Biochemist: The target is a class III aminotransferase from Pseudomonadota.

Its sequence: MAALFAPPPLPLIMAAPNGARRTKSDHPCLPMTISETVAAAKACFHAGAGALHAHVRDPSGAHVLDAGLYRELLSEMRVAVPQMQVQITTEAVGKYTPEQQRELVYNVQPALVSVAVREMVPDGGENQAKAFYEWAFSHECAVQHIVYSADDLDRFFNLAAAGTLTGDSHQLLFVLGRYAAGQESAPEDLVPFLEKLAERGGGQVLDWAVCAFGHRETDCLVEAVRRGGKTRIGFENGLWNRSGERAKDNADRVRDLVSALTEHSLMPA

The starting minibinder: SDRRILREIARLFRRMFRAWRQGDWQAERALRREGKRRHEDIMRNGSPRLRRRLRRLLKYFEAELKRM

The predicted pose of the binder on its target:
Amino acid sequence: MAALFAPPPLPLIMAAPNGARRTKSDHPCLPMTISETVAAAKACFHAGAGALHAHVRDPSGAHVLDAGLYRELLSEMRVAVPQMQVQITTEAVGKYTPEQQRELVYNVQPALVSVAVREMVPDGGENQAKAFYEWAFSHECAVQHIVYSADDLDRFFNLAAAGTLTGDSHQLLFVLGRYAAGQESAPEDLVPFLEKLAERGGGQVLDWAVCAFGHRETDCLVEAVRRGGKTRIGFENGLWNRSGERAKDNADRVRDLVSALTEHSLMPA
Amino acid sequence: SDRRILREIARLFRRMFRAWRQGDWQAERALRREGKRRHEDIMRNGSPRLRRRLRRLLKYFEAELKRM
């Protein structure tokens, strides 16, 4: 019953070409403008990505929760790459409040949005967060819940059990390496998340993906698919191919993952 | 009539699956929202017979979704 009215599953590969913090000083092909982001997304789509996870930047290059810029991005993507789903982000970057995150989503009304559990639901903020998740459910706004640790995932399950998270099917992103030394991750970093899923995920259908910071991004994402998950890849997280060489662009990161998945017989036909 | 209502819902789901297969995400979202609205209305306001027939129709389309 709920499956017919649930949002489409996460794509096997979502492209995350820019993030909140990196600039062209980190990589000359990192897209900063909406025009550059759309071009990168198109190249990633043709390389095998099914969706775009994108930040918008203000004129100074800073990540911004600006409804007008997100509506512009969505409009341009509809024309340029209509078959590619677009996910906007609410990332707080230590600057935006949960209220500002909610107002962005209410104003944009996106089909897809990522929302960190630790940011949207501060202690004492559960009622306002509940109202937001109810709103998103009733407006066909598919939330991907971002968790950074097994503790965050444990809290996600507590919130679901308390009725704070509307609906009985949820989408998740497990973020590897964000707070580790050097922002490096390894395939074994997935283990605490999977143990928590085994402990608490029984009886629910959960749709989860991984993103992984650092030089071993591709290795982590191969492990995610091997374990039944999906992937998010791009210059938000890593700039390097499996070989250790710097990737040419975001599409090159997608091709590296597709090649690796194909070698392990993990690409669907 | 109940038969006409169920035919309309079946057509809605076939259109939704077509939109999904084509990557027409705007159409898919709109059709999913309308299907959800019609389902809620029937479960709240429909006769017991209509509700039972709708549940069977949904089970058929859930099986189709799994094959996608």

Structural biologist: Every structure and binding effect here is predicted by computation, not measured.

Biochemist: What do the binder mutations Glu28Leu and Arg32Ala do to target engagement?

Structural biologist: They are predicted to weaken it greatly. On the binder's second helix, Glu28 rests against the target's Pro8, while Arg32 lies along the target's Phe5, Ala6 and Pro7. Alanine probably cannot cover that stretch, but the variant has no reliable placement, so neither mutation can be singled out.

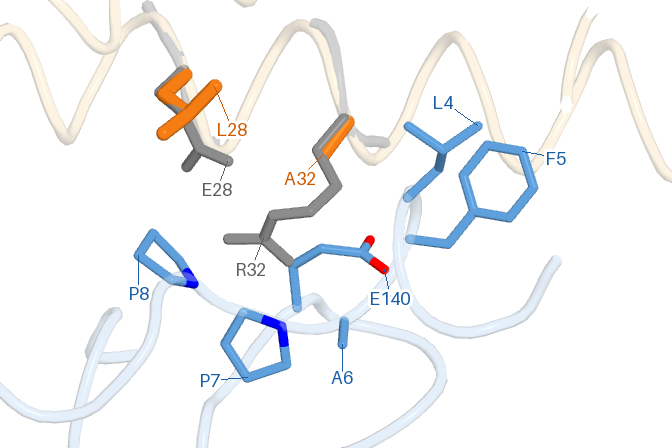
Arg32Ala and Glu28Leu overlaid on the incumbent's pose near target Phe5 through Pro8, with old side chains gray, new ones orange and target residues blue. Here and below, any dashes link polar atoms that lie close in one sampled model; the text counts only contacts that most of the models share.

Biochemist: Rate Glu28Phe with Leu65Glu: positive, negative or null for affinity?

Structural biologist: Strongly negative, by prediction. Binder Leu65, on the third helix, meets target Ala3 and Leu4. A carboxylate may suit that nonpolar patch poorly, and phenylalanine may crowd target Pro8, though the bound arrangement is uncertain.

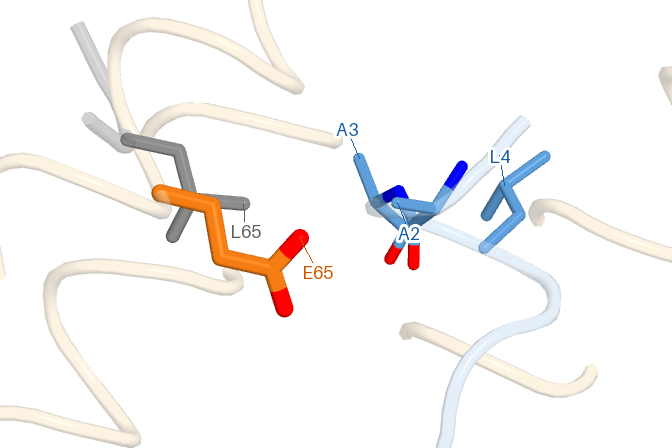
Leu65Glu beside target Ala2, Ala3 and Leu4.

Biochemist: Does Glu28Lys with Leu58Val improve binding, or is it a liability?

Structural biologist: It's a large predicted liability. One mutation reverses the charge beside target Pro8; the other shortens a third-helix side chain touching target Met1 and Leu4. With no dependable model of the complex, the cause stays open.

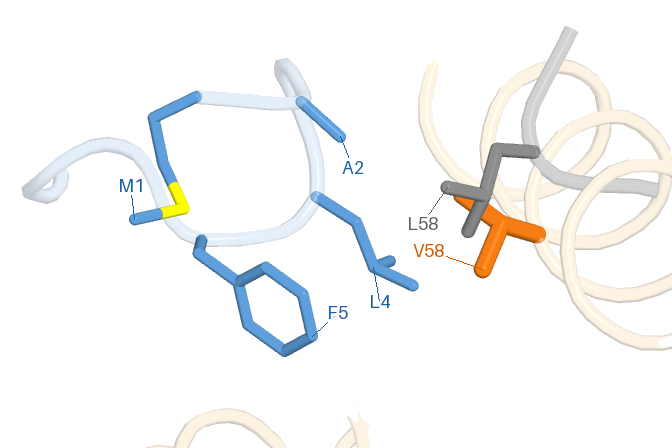
Leu58Val near target Met1, Leu4 and Phe5.

Biochemist: Are Gln22Glu and Lys36Leu tolerated without loss of affinity?

Structural biologist: No, predicted affinity falls sharply, and the binder finds no convincing position. Its Gln22 only grazes target Gln83, but its Lys36 lies against target Phe5 and Phe137, hydrogen-bonds to the latter's backbone and forms a salt bridge with target Glu140. Leucine can make neither polar interaction, which plausibly contributes.

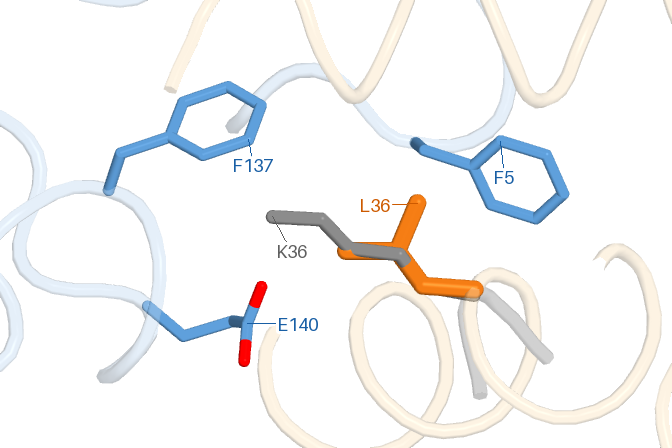
Lys36Leu overlaid on the incumbent's pose, with target Phe5, Phe137 and Glu140.

Biochemist: True or false: Trp25Arg, Arg29Val and Lys36Tyr together strengthen binding.

Structural biologist: False; modelled binding gets far weaker, with no clear docking. Binder Trp25 touches target Pro8, Gln83 and Gln85 and hydrogen-bonds to the Gln83 backbone. Binder Arg29 bonds to the target backbone at Gln109, Pro110, His139 and Glu140, which valine's side chain cannot do. With the charge at 36 gone too, three likely anchors change at once.

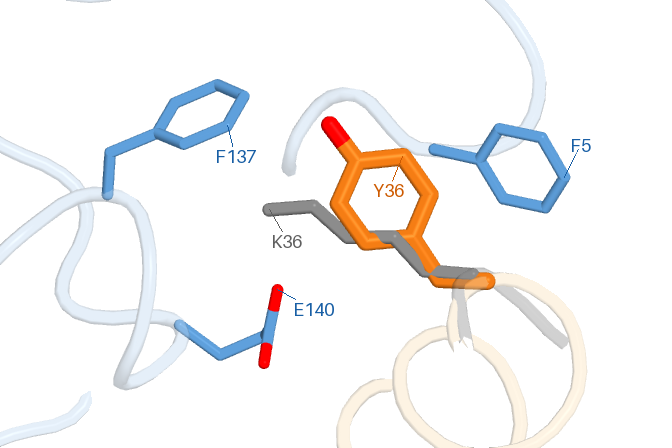
Lys36Tyr overlaid on the incumbent's pose, near target Phe5, Phe137 and Glu140.

Biochemist: Give a verdict on Gln26Ser with Glu62Tyr: tighter, looser or the same?

Structural biologist: Looser, as computed. Serine gives up a faint touch on target Arg78. Binder Glu62 contacts target Met1 and Leu4 and hydrogen-bonds to the Met1 backbone, whereas tyrosine keeps only Leu4. Binder Leu65 also loses target Ala3, although binder Arg32 gains target Glu140. A poorer hold on the target's N-terminus may explain it.

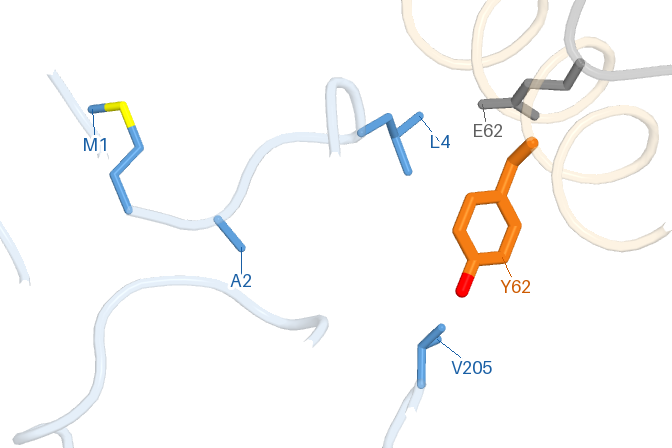
Glu62Tyr beside target Met1, Ala2 and Leu4.

Biochemist: Predict the consequence of Arg29Leu, Gly35Tyr and Leu65Met for engagement.

Structural biologist: Much weaker engagement is expected. Leucine cannot supply binder Arg29's hydrogen bonds, tyrosine adds bulk where glycine skims target Phe5, and methionine alters the side chain facing target Ala3 and Leu4. I suspect the lost bonds, but the geometry is too uncertain to tell.

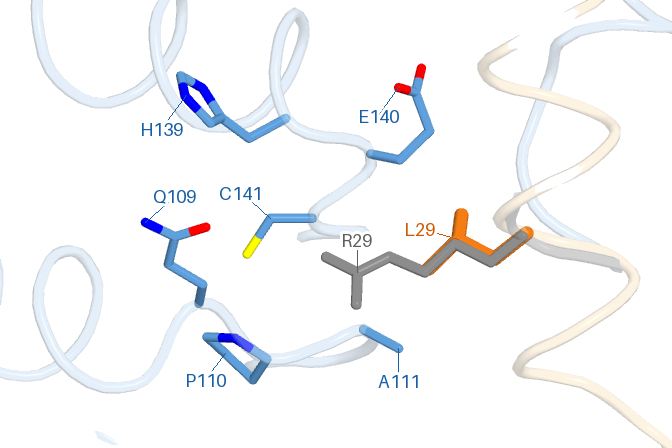
Arg29Leu overlaid on the incumbent's pose, among target Gln109, Pro110, His139 and Glu140.

Biochemist: Is Arg32Phe with Lys36Gly positive, negative or null?

Structural biologist: Heavily negative for predicted affinity, with no settled binding mode. Both mutations remove positive charge near target Glu140 and replace long side chains lying against target Phe5. Glycine may also destabilize the helix.

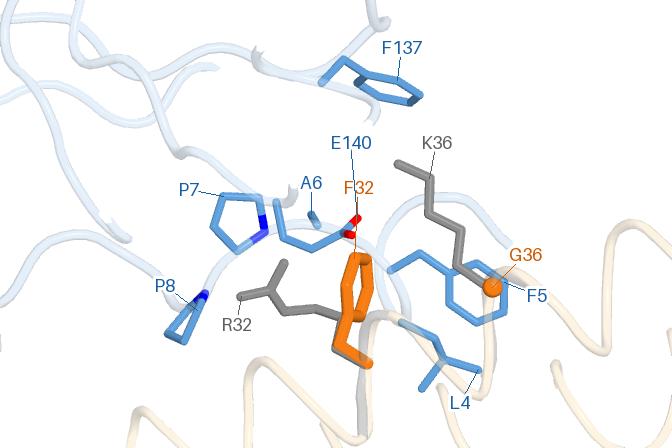
Arg32Phe and Lys36Gly overlaid on the incumbent's pose, with target Phe5, Phe137 and Glu140.

Biochemist: Are Phe17Met, Gln22Tyr and Leu65Trp an improvement or a liability?

Structural biologist: A serious liability in the prediction. Binder Phe17 and Leu65 meet target Leu4 from the first and third helices, so reshaping both could spoil that fit. The tyrosine adds bulk near target Gln83. Without a trustworthy structure, their shares are unknown.

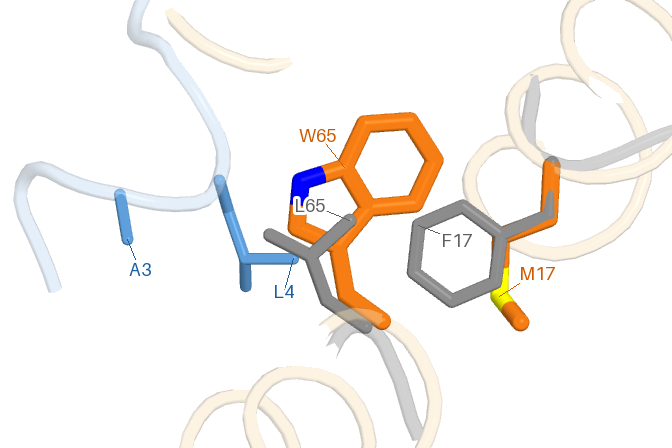
Leu65Trp and Phe17Met overlaid on the incumbent's pose, beside target Ala3 and Leu4.

Biochemist: Does the binder tolerate Arg32Ala, Phe61His and Glu62Lys?

Structural biologist: No, computed affinity drops steeply, and placement is unclear. Alanine removes most of the side chain along target Phe5 through Pro7, histidine brings polarity beside target Leu4, and lysine reverses the charge that meets the target's Met1 backbone. Any could contribute.

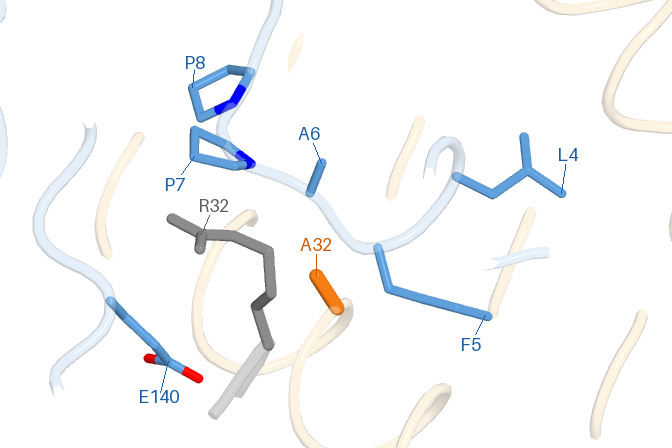
Arg32Ala near target Phe5, Ala6, Pro7 and Glu140.

Biochemist: True or false: Met16Gln with Gly35Tyr strengthens binding.

Structural biologist: False; binding is predicted to be far weaker. The original residues merely brush target Leu4 and Phe5, respectively, so lost contacts don't explain it. Tyrosine might obstruct the interface, or glutamine disturb the binder's fold, but no credible complex shows either.

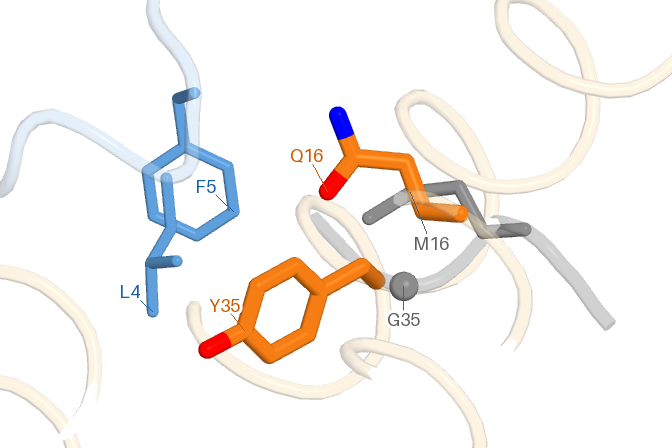
Gly35Tyr and Met16Gln beside target Leu4 and Phe5.

Biochemist: Tighter, looser or the same with Phe13Met and Arg33Gln?

Structural biologist: Looser by prediction, so the starting design remains the incumbent. Methionine retains contact with target Leu4 and Phe5. Glutamine still touches target Glu140, but the salt bridge passes to binder Arg32, which loses target Ala6. Binder Arg29 also drops its bond to target Gln109. These scattered losses may add up.

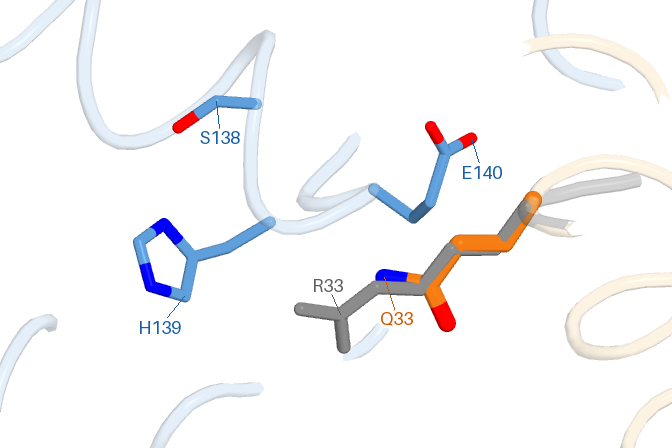
Arg33Gln next to target Ser138, His139 and Glu140.

Biochemist: What consequence do you expect from Gln22Asn with Gly23Met?

Structural biologist: Stronger predicted engagement, making this the new incumbent. Asparagine, like glutamine, hardly reaches target Gln83. In the adjoining binder loop, methionine now settles against Gln83, which glycine scarcely touches, and binder Arg32 picks up target Glu140. The added surface plausibly helps, although neither mutation appears alone.

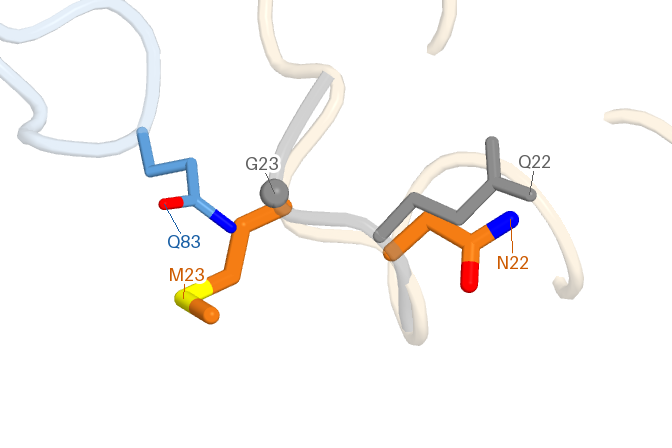
Gly23Met and Gln22Asn beside target Gln83.

Biochemist: On that background, rate Lys36Arg with Leu65Lys.

Structural biologist: Positive for modelled affinity, and both carry forward. Arginine keeps the contacts with target Phe5 and Phe137 and the salt bridge to target Glu140, while the backbone hydrogen bond moves from Phe137 to Phe5. Binder Lys65 still lies against target Leu4 and adds bonds to the backbone of Ala3, Leu4 and Ala6; an amine on a long aliphatic stem seems well suited there. The other salt bridge to target Glu140 shifts from binder Arg33 to Arg32, and Arg33 gains contact with target His139. The credit belongs to the pair.

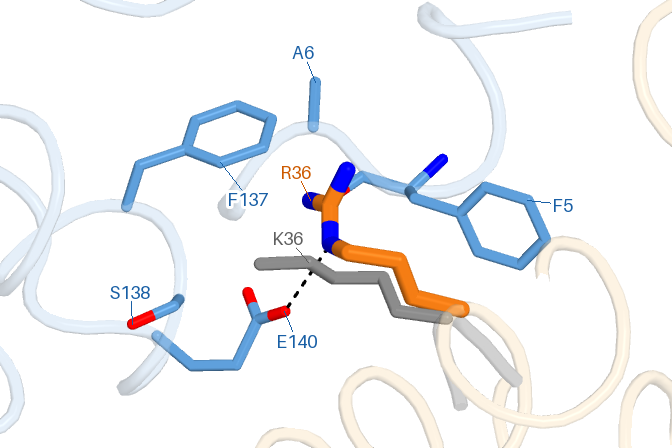
Lys36Arg among target Phe5, Phe137 and Glu140.

Biochemist: Do Trp20Tyr, His39Tyr and Leu58Ala improve binding, or are they a liability?

Structural biologist: They improve predicted binding and join the incumbent. Binder Tyr20 covers target Pro8 and Pro9 as tryptophan does, while binder Tyr39 reaches target Met1 as well as Phe5. Binder Ala58 keeps target Met1 but releases Leu4. Binder Phe61 also loses target Leu4, and binder Arg33 loses target His139. The longer reach at 39 may offset those losses, but that isn't isolated.

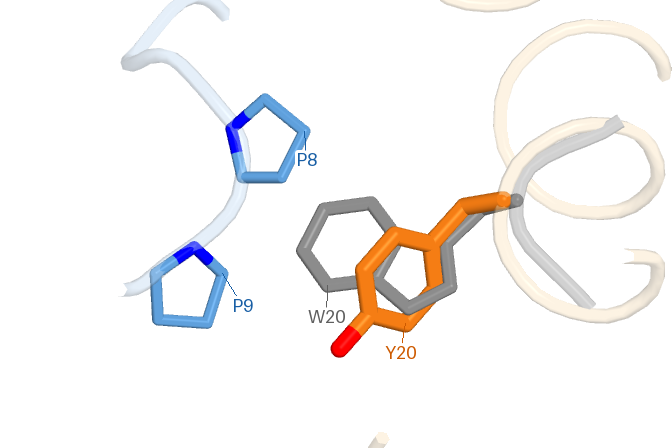
Trp20Tyr beside target Pro8 and Pro9.

Biochemist: Are Tyr20Phe, Met23Ala and Gly35Leu tolerated without loss?

Structural biologist: No, expected affinity declines, and the incumbent stays. Phenylalanine still meets target Pro8 and Pro9, alanine still meets target Gln83, and leucine gains target Phe5, but binder Phe17 loses target Leu4. Bulk at 35 might displace that target segment, or alanine may bury less surface; the contacts don't decide it.

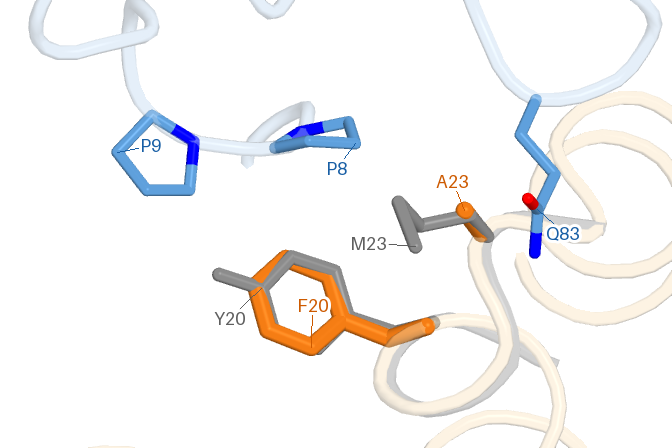
Tyr20Phe and Met23Ala near target Pro8, Pro9 and Gln83.

Biochemist: Which design is best overall?

Structural biologist: The one carrying Trp20Tyr, Gln22Asn, Gly23Met, Lys36Arg, His39Tyr, Leu58Ala and Leu65Lys. It is predicted to bind far better than the start, with a confidently modelled interface.

Its sequence: SDRRILREIARLFRRMFRAYRNMDWQAERALRREGRRRYEDIMRNGSPRLRRRLRRLAKYFEAEKKRM

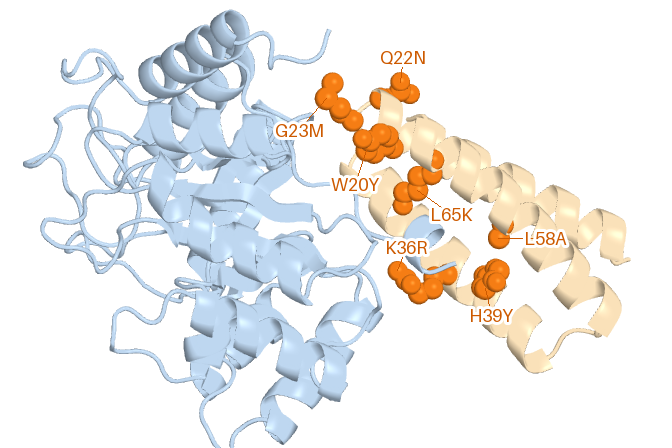
The whole final complex, with the target pale blue, the binder pale orange and side chains that differ from the start as orange spheres.

Biochemist: What does this target want from a binder?

Structural biologist: The predictions favor aromatic rings around its largely nonpolar N-terminal segment: binder Phe13, Phe17 and Tyr39 around target Met1, Leu4 and Phe5, and binder Tyr20 and Trp25 by target Pro8 and Pro9. They favor hydrogen-bonding partners for its backbone, supplied by binder Trp25, Arg29, Arg36, Glu62 and Lys65. Positive side chains at binder positions 32 and 36 suit target Glu140, and binder Met23 adds contact with target Gln83.

Because the mutations come in groups, rules for single positions remain inferences. Still, the predictions argue against stripping positive charge from the binder's second helix, replacing its Glu28 or Glu62, or putting a bulky residue at its Gly35.